# Fitting a nanobody to a DUF6980 domain

An arginine stands on a helix at the edge of a run of acidic and aromatic residues. It belongs to our target, a DUF6980 domain-containing protein from Actinomycetes, and the binder facing it is a 117-residue nanobody. Every structure and binding effect here is a computed estimate, not a measurement.

Target sequence: MSDQCCESMAFHLTWHCDLHEDPFDCPGALVEFIPKFQEYGLIVHDGGTSVIGIAFCPWCGSRLPDSQRDRWFEELDRRGIEPGGDDVPAEFEDDRWLQA

Starting nanobody: QVQLQESGGGLVQPGGSLRLSCAASGFTLIYYDNRWYRQAPGEEREFVAFISSGPGPTNYADSVKGRFTISRDNGKNTLYLQMNSLKPEDTAVYFCVAIDRYANASWGQGTQVTVSS

This is the structural model for those sequences.
């Protein structure tokens, strides 16, 4: 079962249209969760992968977890790894980096 | 389709100035972190400047602080790098980069800057 703050958030995070597998291509897709940063955001349907981070659930008003995005960049910087380069470790592509 | 196109490079004398532009299409630049990198022949690619998504902060490599300024024009969906007090050491191909909320990077093709006495 989802650990989301409310049923509305759980519904919108799992919603998808029949026409597209990628939520950025589904005009009705509204929110995204980014596992590697433990972060919630609003999808902007501008043709790219634009997401606006949010601090509170738009349905129930609960405070969402703080993003780990800054920490992710700091950890790669500590290792001398350029973000977006070819040498980013595989565990940094999802939440695995948070556990090691 | 996410695309970045740099322009404004060229030949300039030491002490001169150039402004690089990076036109973005297929996405809205302000929702991305934006960076400039440069690469001189035979060298590794080097960080130059950063501007965060939204009305976020900027950061610069020590070698360019006080001389270079990164900025955006949101109405034109364009990133800029103003380069003042140019030195021969600034000679390089300059790349703009947009990094989405997932930290996936999209790179431009680069524009040559040559600072020659």
């Amino acid at each position: 079962m989802s650990d989301q703050c409310c049923e509305s958030m759980a519904f919108h995070l799992t919603w998808h249209c029949d026409l597209h597998e990628d939520p950025f291509d589904c005009p009705g897709a509204l929110v995204e969760f980014i596992p590697k940063f433990q972060e919630y955001g609003l999808i902007v349907h501008d043709g790219g992968t634009s997401v606006i981070g949010i601090a509170f659930c738009p349905w129930c008003g609960s405070r969402l977890p703080d993003s780990q995005r800054d920490r992710w960049f700091e950890e790669l910087d500590r290792r001398g790894i350029e973000p977006g380069g070819d040498d980013v470790p595989a565990e940094f592509e999802d939440d695995r980096w948070l556990q090691a | 389709q996410v695309q970045l196109q740099e322009s404004g490079g060229g030949l300039v004398q030491p002490g001169g100035s150039l402004r690089l532009s990076c036109a973005a299409s297929g996405f809205t630049l302000i929702y991305y972190d934006n960076r400039w990198y440069r690469q001189a022949p035979g060298e590794e690619r080097e960080f130059v400047a950063f501007i965060s998504s939204g009305p976020g902060p900027t950061n610069y490599a020590d070698s360019v602080k006080g001389r270079f300024t990164i900025s955006r024009d949101n109405g034109k969906n364009t990133l800029y790098l103003q380069m003042n007090s140019l030195k021969p050491e600034d000679t390089a191909v300059y790349f703009c980069v947009a990094i989405d909320r997932y930290a996936n990077a999209s790179w431009g093709q680069g524009t040559q800057v040559t600072v020659s006495s």

Numbering runs sequentially along each chain. Initially, the nanobody's CDR1 meets the target's Asp46–Ser50 loop and forms a salt bridge with that arginine, Arg69, while CDR3 lies against Ile34, Val51 and Phe73. Each step mutates the nanobody and is compared with the running best.

## Step 1: F27S/I99Y/A105P

Phe27 in CDR1 grazes the target's Asp46, while Ile99 and Ala105 in CDR3 brush its Phe73 and Gly84, respectively. Our model estimates that the mutations boost binding, and they become part of the running best.

Ser27 hydrogen-bonds to Asp46, and Pro105 rests on Gly84. Tyr99 packs against the target's Phe73 and Pro83 and hydrogen-bonds to the latter's backbone. Firming up marginal contacts probably helps, though no single mutation can be credited.

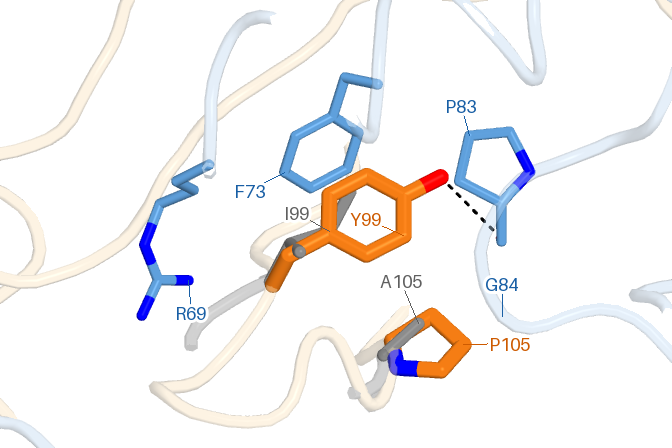
I99Y and A105P near Arg69, Phe73, Pro83 and Gly84, with old side chains gray, new ones orange and target residues blue. Each close-up shows one of several predicted models, with close polar atoms joined by dashes; the text follows the consensus of the predictions, so the two can differ.

## Step 2: D33F/S52E/D100E

The binder's Asp33 pairs with the target's Arg69, Ser52 in CDR2 hydrogen-bonds to Asp70, and Asp100 bonds to Thr49 and Arg69. Should these mutations be made, recognition is predicted to deteriorate.

Phe33 finds no steady partner, Glu100 only skims Arg69, and Glu52 sits near the target's Glu74. Lost polar contacts and repulsion between acids are plausible causes.

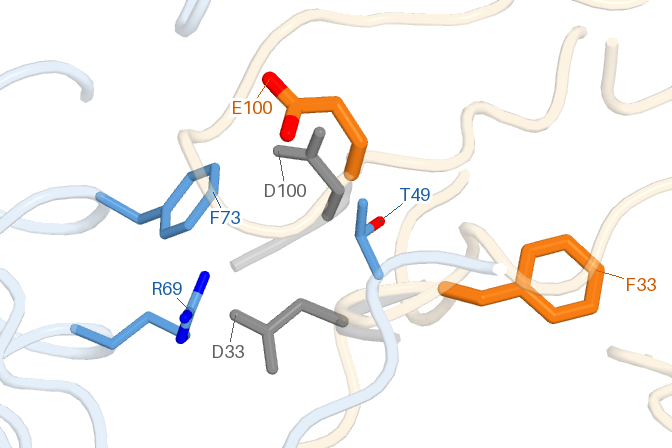
D100E and D33F beside the target's Thr49, Arg69 and Phe73.

## Step 3: P57N/P105A

Pro57 in CDR2 lightly touches the target's Asp70, and Pro105 lies on its Gly84. The variant behaves as a compromised binder in the prediction.

Neither replacement holds a contact. Proline restricts the backbone, so removing these two may loosen their loops.

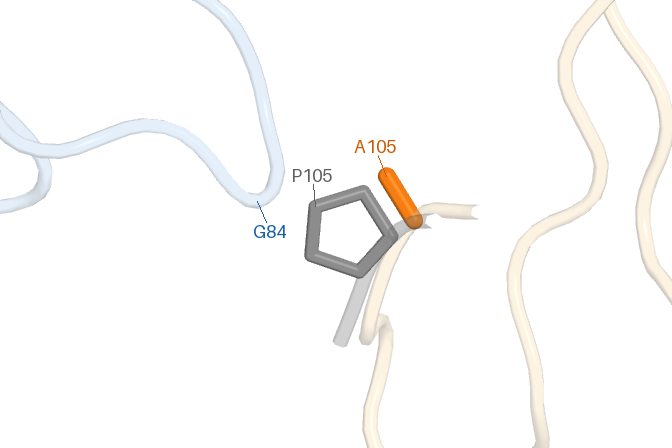
P105A beside the target's Gly84.

## Step 4: S52A/D100G

These mutations remove the binder's hydroxyl that bonds to the target's Asp70 and its carboxylate next to Thr49. Against the target, the variant is expected to perform far worse than the running best.

No reliable pose emerges, so new contacts cannot be read. Lost hydrogen bonds or a more flexible CDR3 could be responsible.

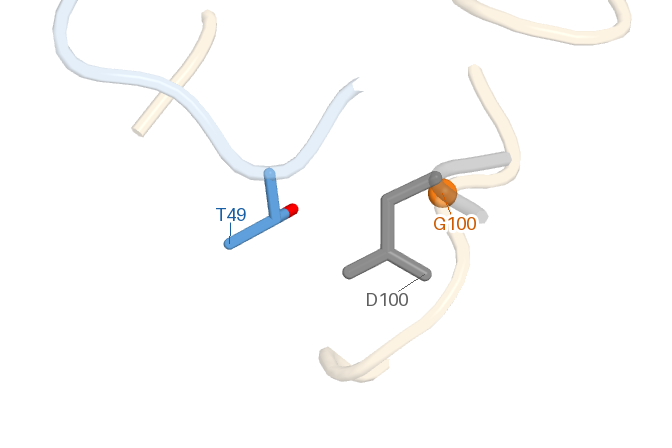
D100G near the target's Thr49, overlaid on the earlier design's pose.

## Step 5: P57I

Here the binder's Pro57, at the fringe of the target's Asp70, changes alone. Our model estimates that P57I diminishes binding.

Ile57 makes no lasting contact, and distant CDR1 backbone bonds disappear. So slight an original contact hardly explains the result; proline may instead help shape CDR2.

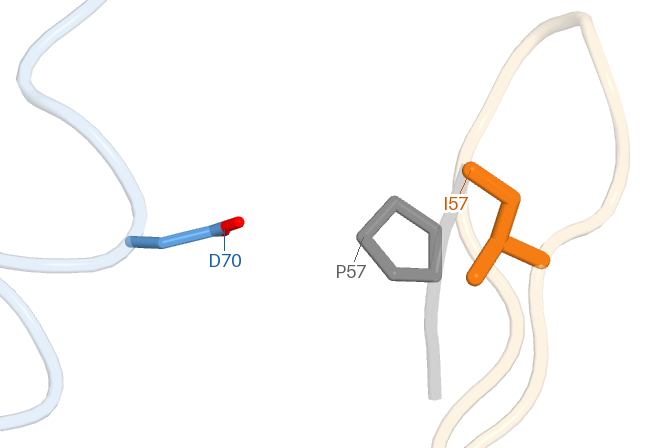
P57I near the target's Asp70.

## Step 6: G26K/P57G/Y102R

The binder's Gly26 and Pro57 graze the target's Asp46 and Asp70. Tyr102 in CDR3 hydrogen-bonds to Glu32, packs on Ile34 and reaches Lys36 through its backbone. With these mutations, recognition is expected to weaken.

Arg102 forms a salt bridge with Glu32 but gives up Ile34, while Lys26 and Gly57 engage nothing. The lost packing may matter, although replacing Pro57 could be enough.

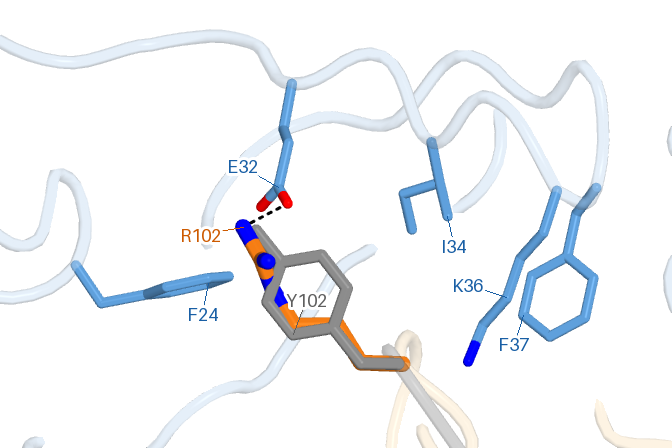
Y102R among the target's Phe24, Glu32, Ile34, Lys36 and Phe37.

## Step 7: S27F/Y99F/P105A

The binder's Ser27 bonds to the target's Asp46, Tyr99 engages Phe73 and Pro83, and Pro105 covers Gly84. The variant is modelled as a poorer binder.

Phe99 preserves the packing but has no hydroxyl for Pro83's backbone, and the two restored residues make only glancing contact. An aromatic ring at 99 apparently cannot supply the whole gain of step 1.

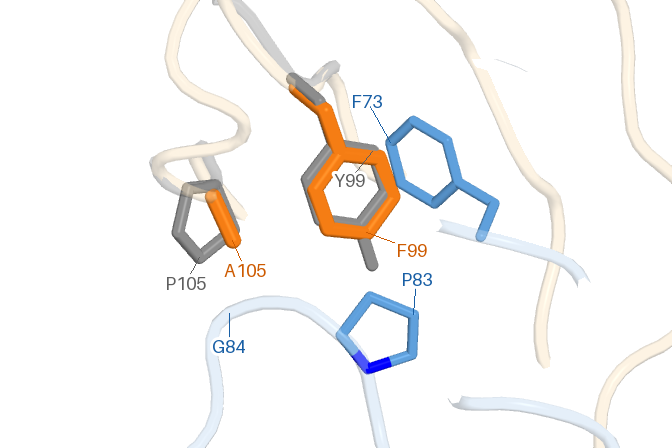
Y99F and P105A beside the target's Phe73, Pro83 and Gly84.

## Step 8: Y31L/F50L

Tyr31 in CDR1 lies across the target's Val44, Ser50 and Ile52, and Phe50 in CDR2 skims Asp70. The computed performance falls below that of the running best.

Leu31 keeps the same partners, Leu50 has none, and the binder's Ser52 loses its bond to Asp70. The smaller side chains may support the loops less well.

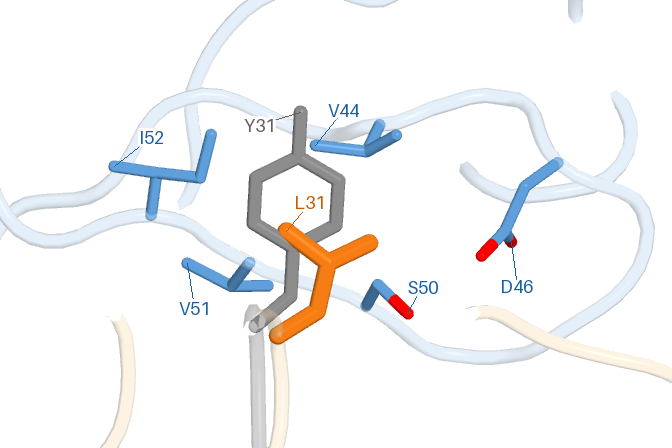
Y31L beside the target's Val44, Asp46, Ser50, Val51 and Ile52.

## Step 9: Y32N

In the running best, the binder's Tyr32 only brushes the target's Gly48, Thr49 and Ser50. Our model estimates that Y32N strengthens binding, so it is carried forward.

Asn32 hydrogen-bonds to Ser50, suggesting that a compact amide suits this polar loop. The binder's Ser27 and Tyr99 lose their hydrogen bonds, so those appear dispensable here.

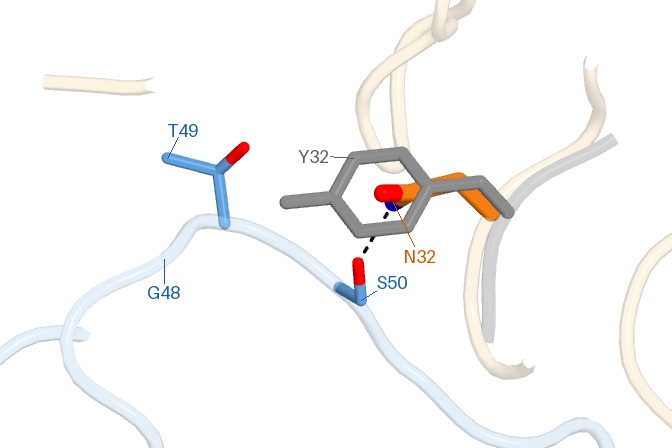
Y32N beside the target's Gly48, Thr49 and Ser50.

## Step 10: D33N/S52R

The binder's Asp33 now packs on the target's Phe73 close to the like-charged Asp70, which Ser52 scarcely reaches. Should both mutations be made, recognition is predicted to improve, and the pair joins the running best.

Asn33 keeps the packing without the negative charge, and Arg52 forms salt bridges with the target's Asp70 and Glu74. Together they probably complement this acidic helix face, though their shares cannot be separated.

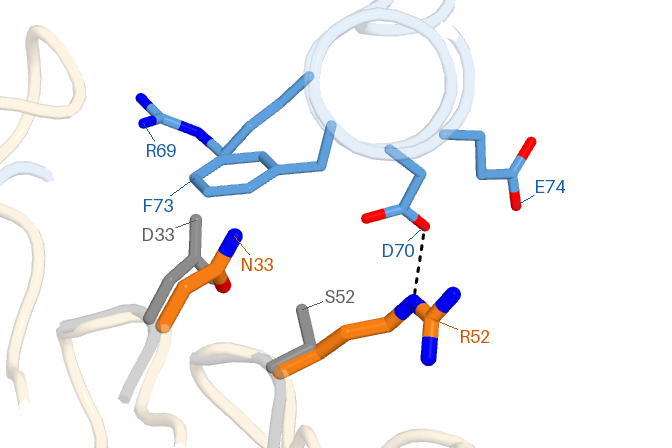
D33N and S52R beside the target's Arg69, Asp70, Phe73 and Glu74.

## Step 11: Y31R/R52G

The binder's Tyr31 rests on the target's Val44 and Ile52, and Arg52 bridges Asp70 and Glu74. The variant behaves as a weaker binder in the model.

Arg31 still packs there, but Gly52 abandons both salt bridges and the binder's Phe50 loses contact with the target's Phe73. Losing the charge pairs is a likely cost, perhaps compounded by placing arginine on a hydrophobic patch.

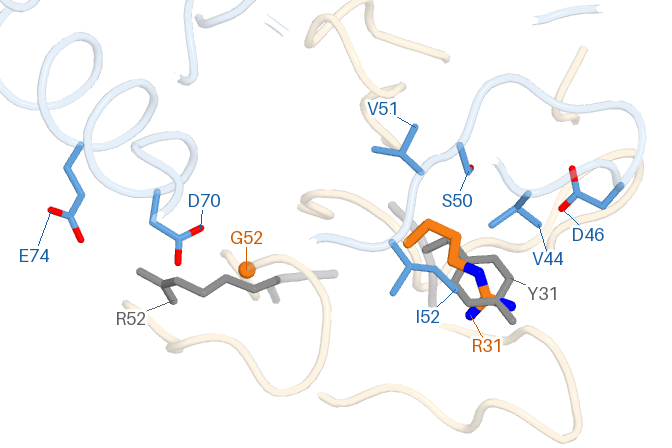
Y31R and R52G near the target's Val44, Asp46, Ser50, Ile52, Asp70 and Glu74.

## Step 12: S27F/N32Y

The binder's Ser27 grazes the target's Asp46 and Ser50, and Asn32 bonds to Ser50. Against the target, this variant is predicted to do worse than the running best.

Phe27 stays peripheral, and Tyr32 hydrogen-bonds to Thr49. However, the binder's Asn33 and Phe50 both leave the target's Phe73. Bulkier CDR1 residues may gain local bonds at the expense of fit elsewhere.

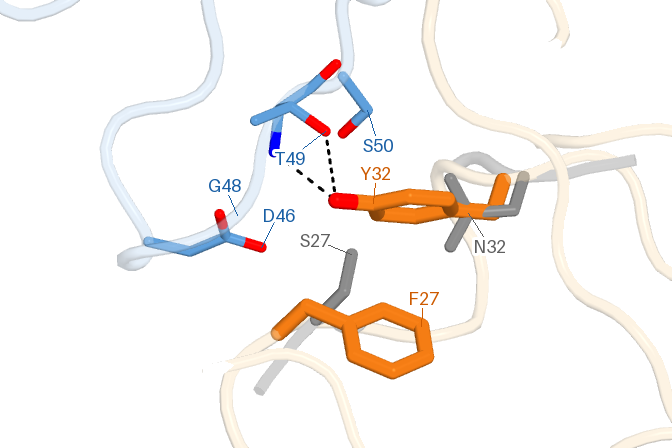
N32Y and S27F beside the target's Asp46, Gly48, Thr49 and Ser50.

## Step 13: T28S/R35I/Y102F

The binder's Thr28 holds the target's Asp46 through side chain and backbone, Arg35 pairs with Asp77, and Tyr102 bonds to Glu32. Our model estimates that these mutations sharply reduce binding.

Ser28 keeps only the backbone bond, Ile35 has no partner, and Phe102 retains Ile34 but cannot bond to Glu32. Weakening three separate holds on acidic residues probably adds up.

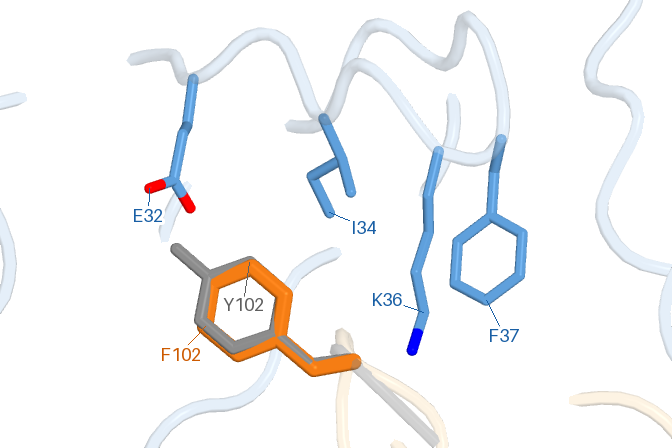
Y102F beside the target's Glu32, Ile34, Lys36 and Phe37.

## Step 14: Y99F/R101Q/Y102I

Arg101 in CDR3 forms salt bridges with the target's Asp22 and Glu32 and packs on Phe24, Ile34, Thr49 and Val51. Nearby, Tyr99 contacts the target's Phe73 and Pro83, and Tyr102 its Glu32 and Ile34. With all three replaced, recognition is expected to decline.

Phe99 and Gln101 preserve most packing, but both salt bridges vanish, and Ile102 keeps only the backbone bond to Lys36. Shape alone seems insufficient beside these acids.

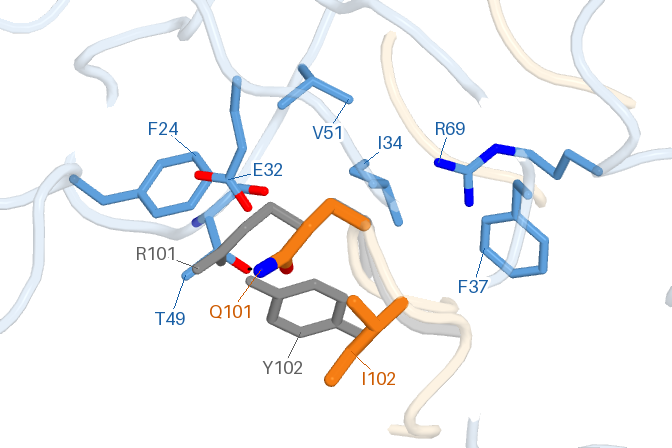
R101Q and Y102I among the target's Phe24, Glu32, Ile34, Phe37, Thr49, Val51 and Arg69.

## Step 15: D100H/Y102R

The binder's Asp100 now only skims the target's Thr49 and Arg69, while Tyr102 holds Glu32, Ile34 and Lys36. The variant is modelled as a severely compromised binder.

Its pose is too uncertain to interpret. As in step 4, replacing Asp100 accompanies the loss of a clear pose, hinting at a structural role, but it never changes alone.

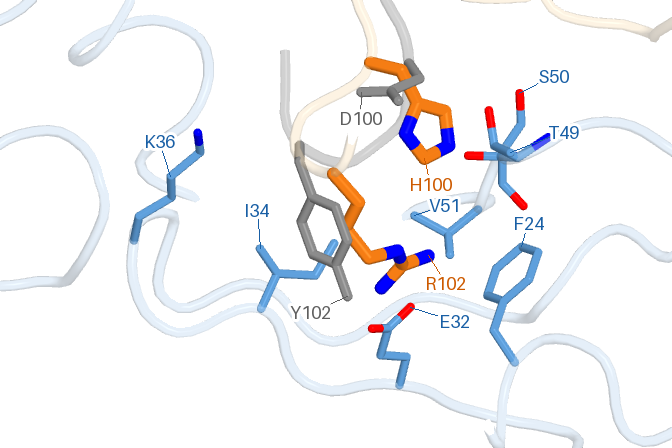
Y102R and D100H overlaid on the earlier design's pose, near the target's Glu32, Ile34, Lys36 and Thr49.

## Step 16: G26L/Y31F/R101F

The binder's Gly26 brushes the target's Gly47 and Gly48, Tyr31 covers Val44 and Ile52, and Arg101 pairs with Asp22 and Glu32. Predicted performance is far below that of the running best.

Phe101 packs much as arginine does but forms no salt bridges. Leu26 barely reaches the target, Phe31 disengages, and the binder's Thr28 and Asn32 lose their hydrogen bonds. Both CDR1 and CDR3 appear to lose their polar anchors.

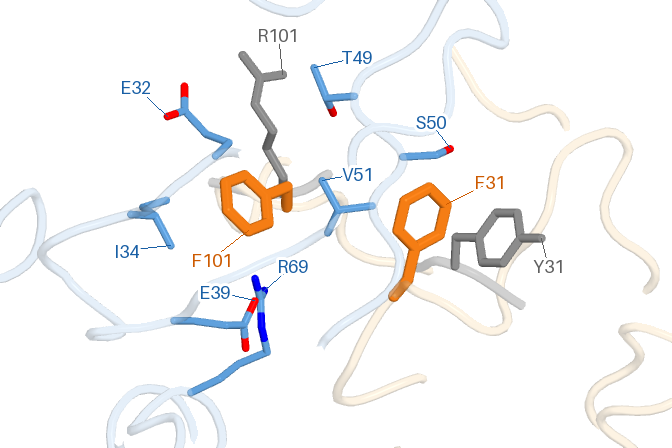
R101F and Y31F near the target's Glu32, Ile34, Glu39, Thr49, Ser50, Val51 and Arg69.

## What this target wants

The best design overall comes from step 10 and carries F27S/Y32N/D33N/S52R/I99Y/A105P. It is predicted to bind far better than the start, with a confidently modelled interface.

Final nanobody: QVQLQESGGGLVQPGGSLRLSCAASGSTLIYNNNRWYRQAPGEEREFVAFIRSGPGPTNYADSVKGRFTISRDNGKNTLYLQMNSLKPEDTAVYFCVAYDRYANPSWGQGTQVTVSS

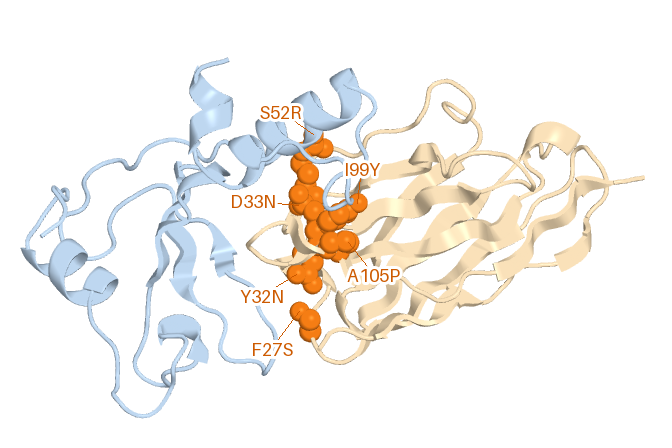
The final complex, with the target pale blue, the binder pale orange and side chains that differ from the start as orange spheres.

The predictions favor positive charge opposite the target's acids: binder Arg101 at Asp22 and Glu32, Arg52 at Asp70 and Glu74, Arg35 at Asp77, and framework Arg45 at Glu82. Along the target's Asp46–Ser50 loop, they favor the small polar binder residues Thr28 and Asn32.

Tyrosines suit the hydrophobic patches: binder Tyr31 on Val44 and Ile52, Tyr99 on Phe73 and Pro83, and Tyr102 on Ile34, with its hydroxyl reaching Glu32. The binder's Asn33, Phe50 and Ala103 also gather around the target's Phe73, and Pro105 covers Gly84.

The predictions argue against acids facing the target's Asp70 and Glu74, against removing the binder's salt-bridging arginines, and against replacing its Pro57 or Asp100 merely because they make little contact. Only Y32N and P57I are tested singly, so the other preferences remain inferences from combined mutations and modelled contacts.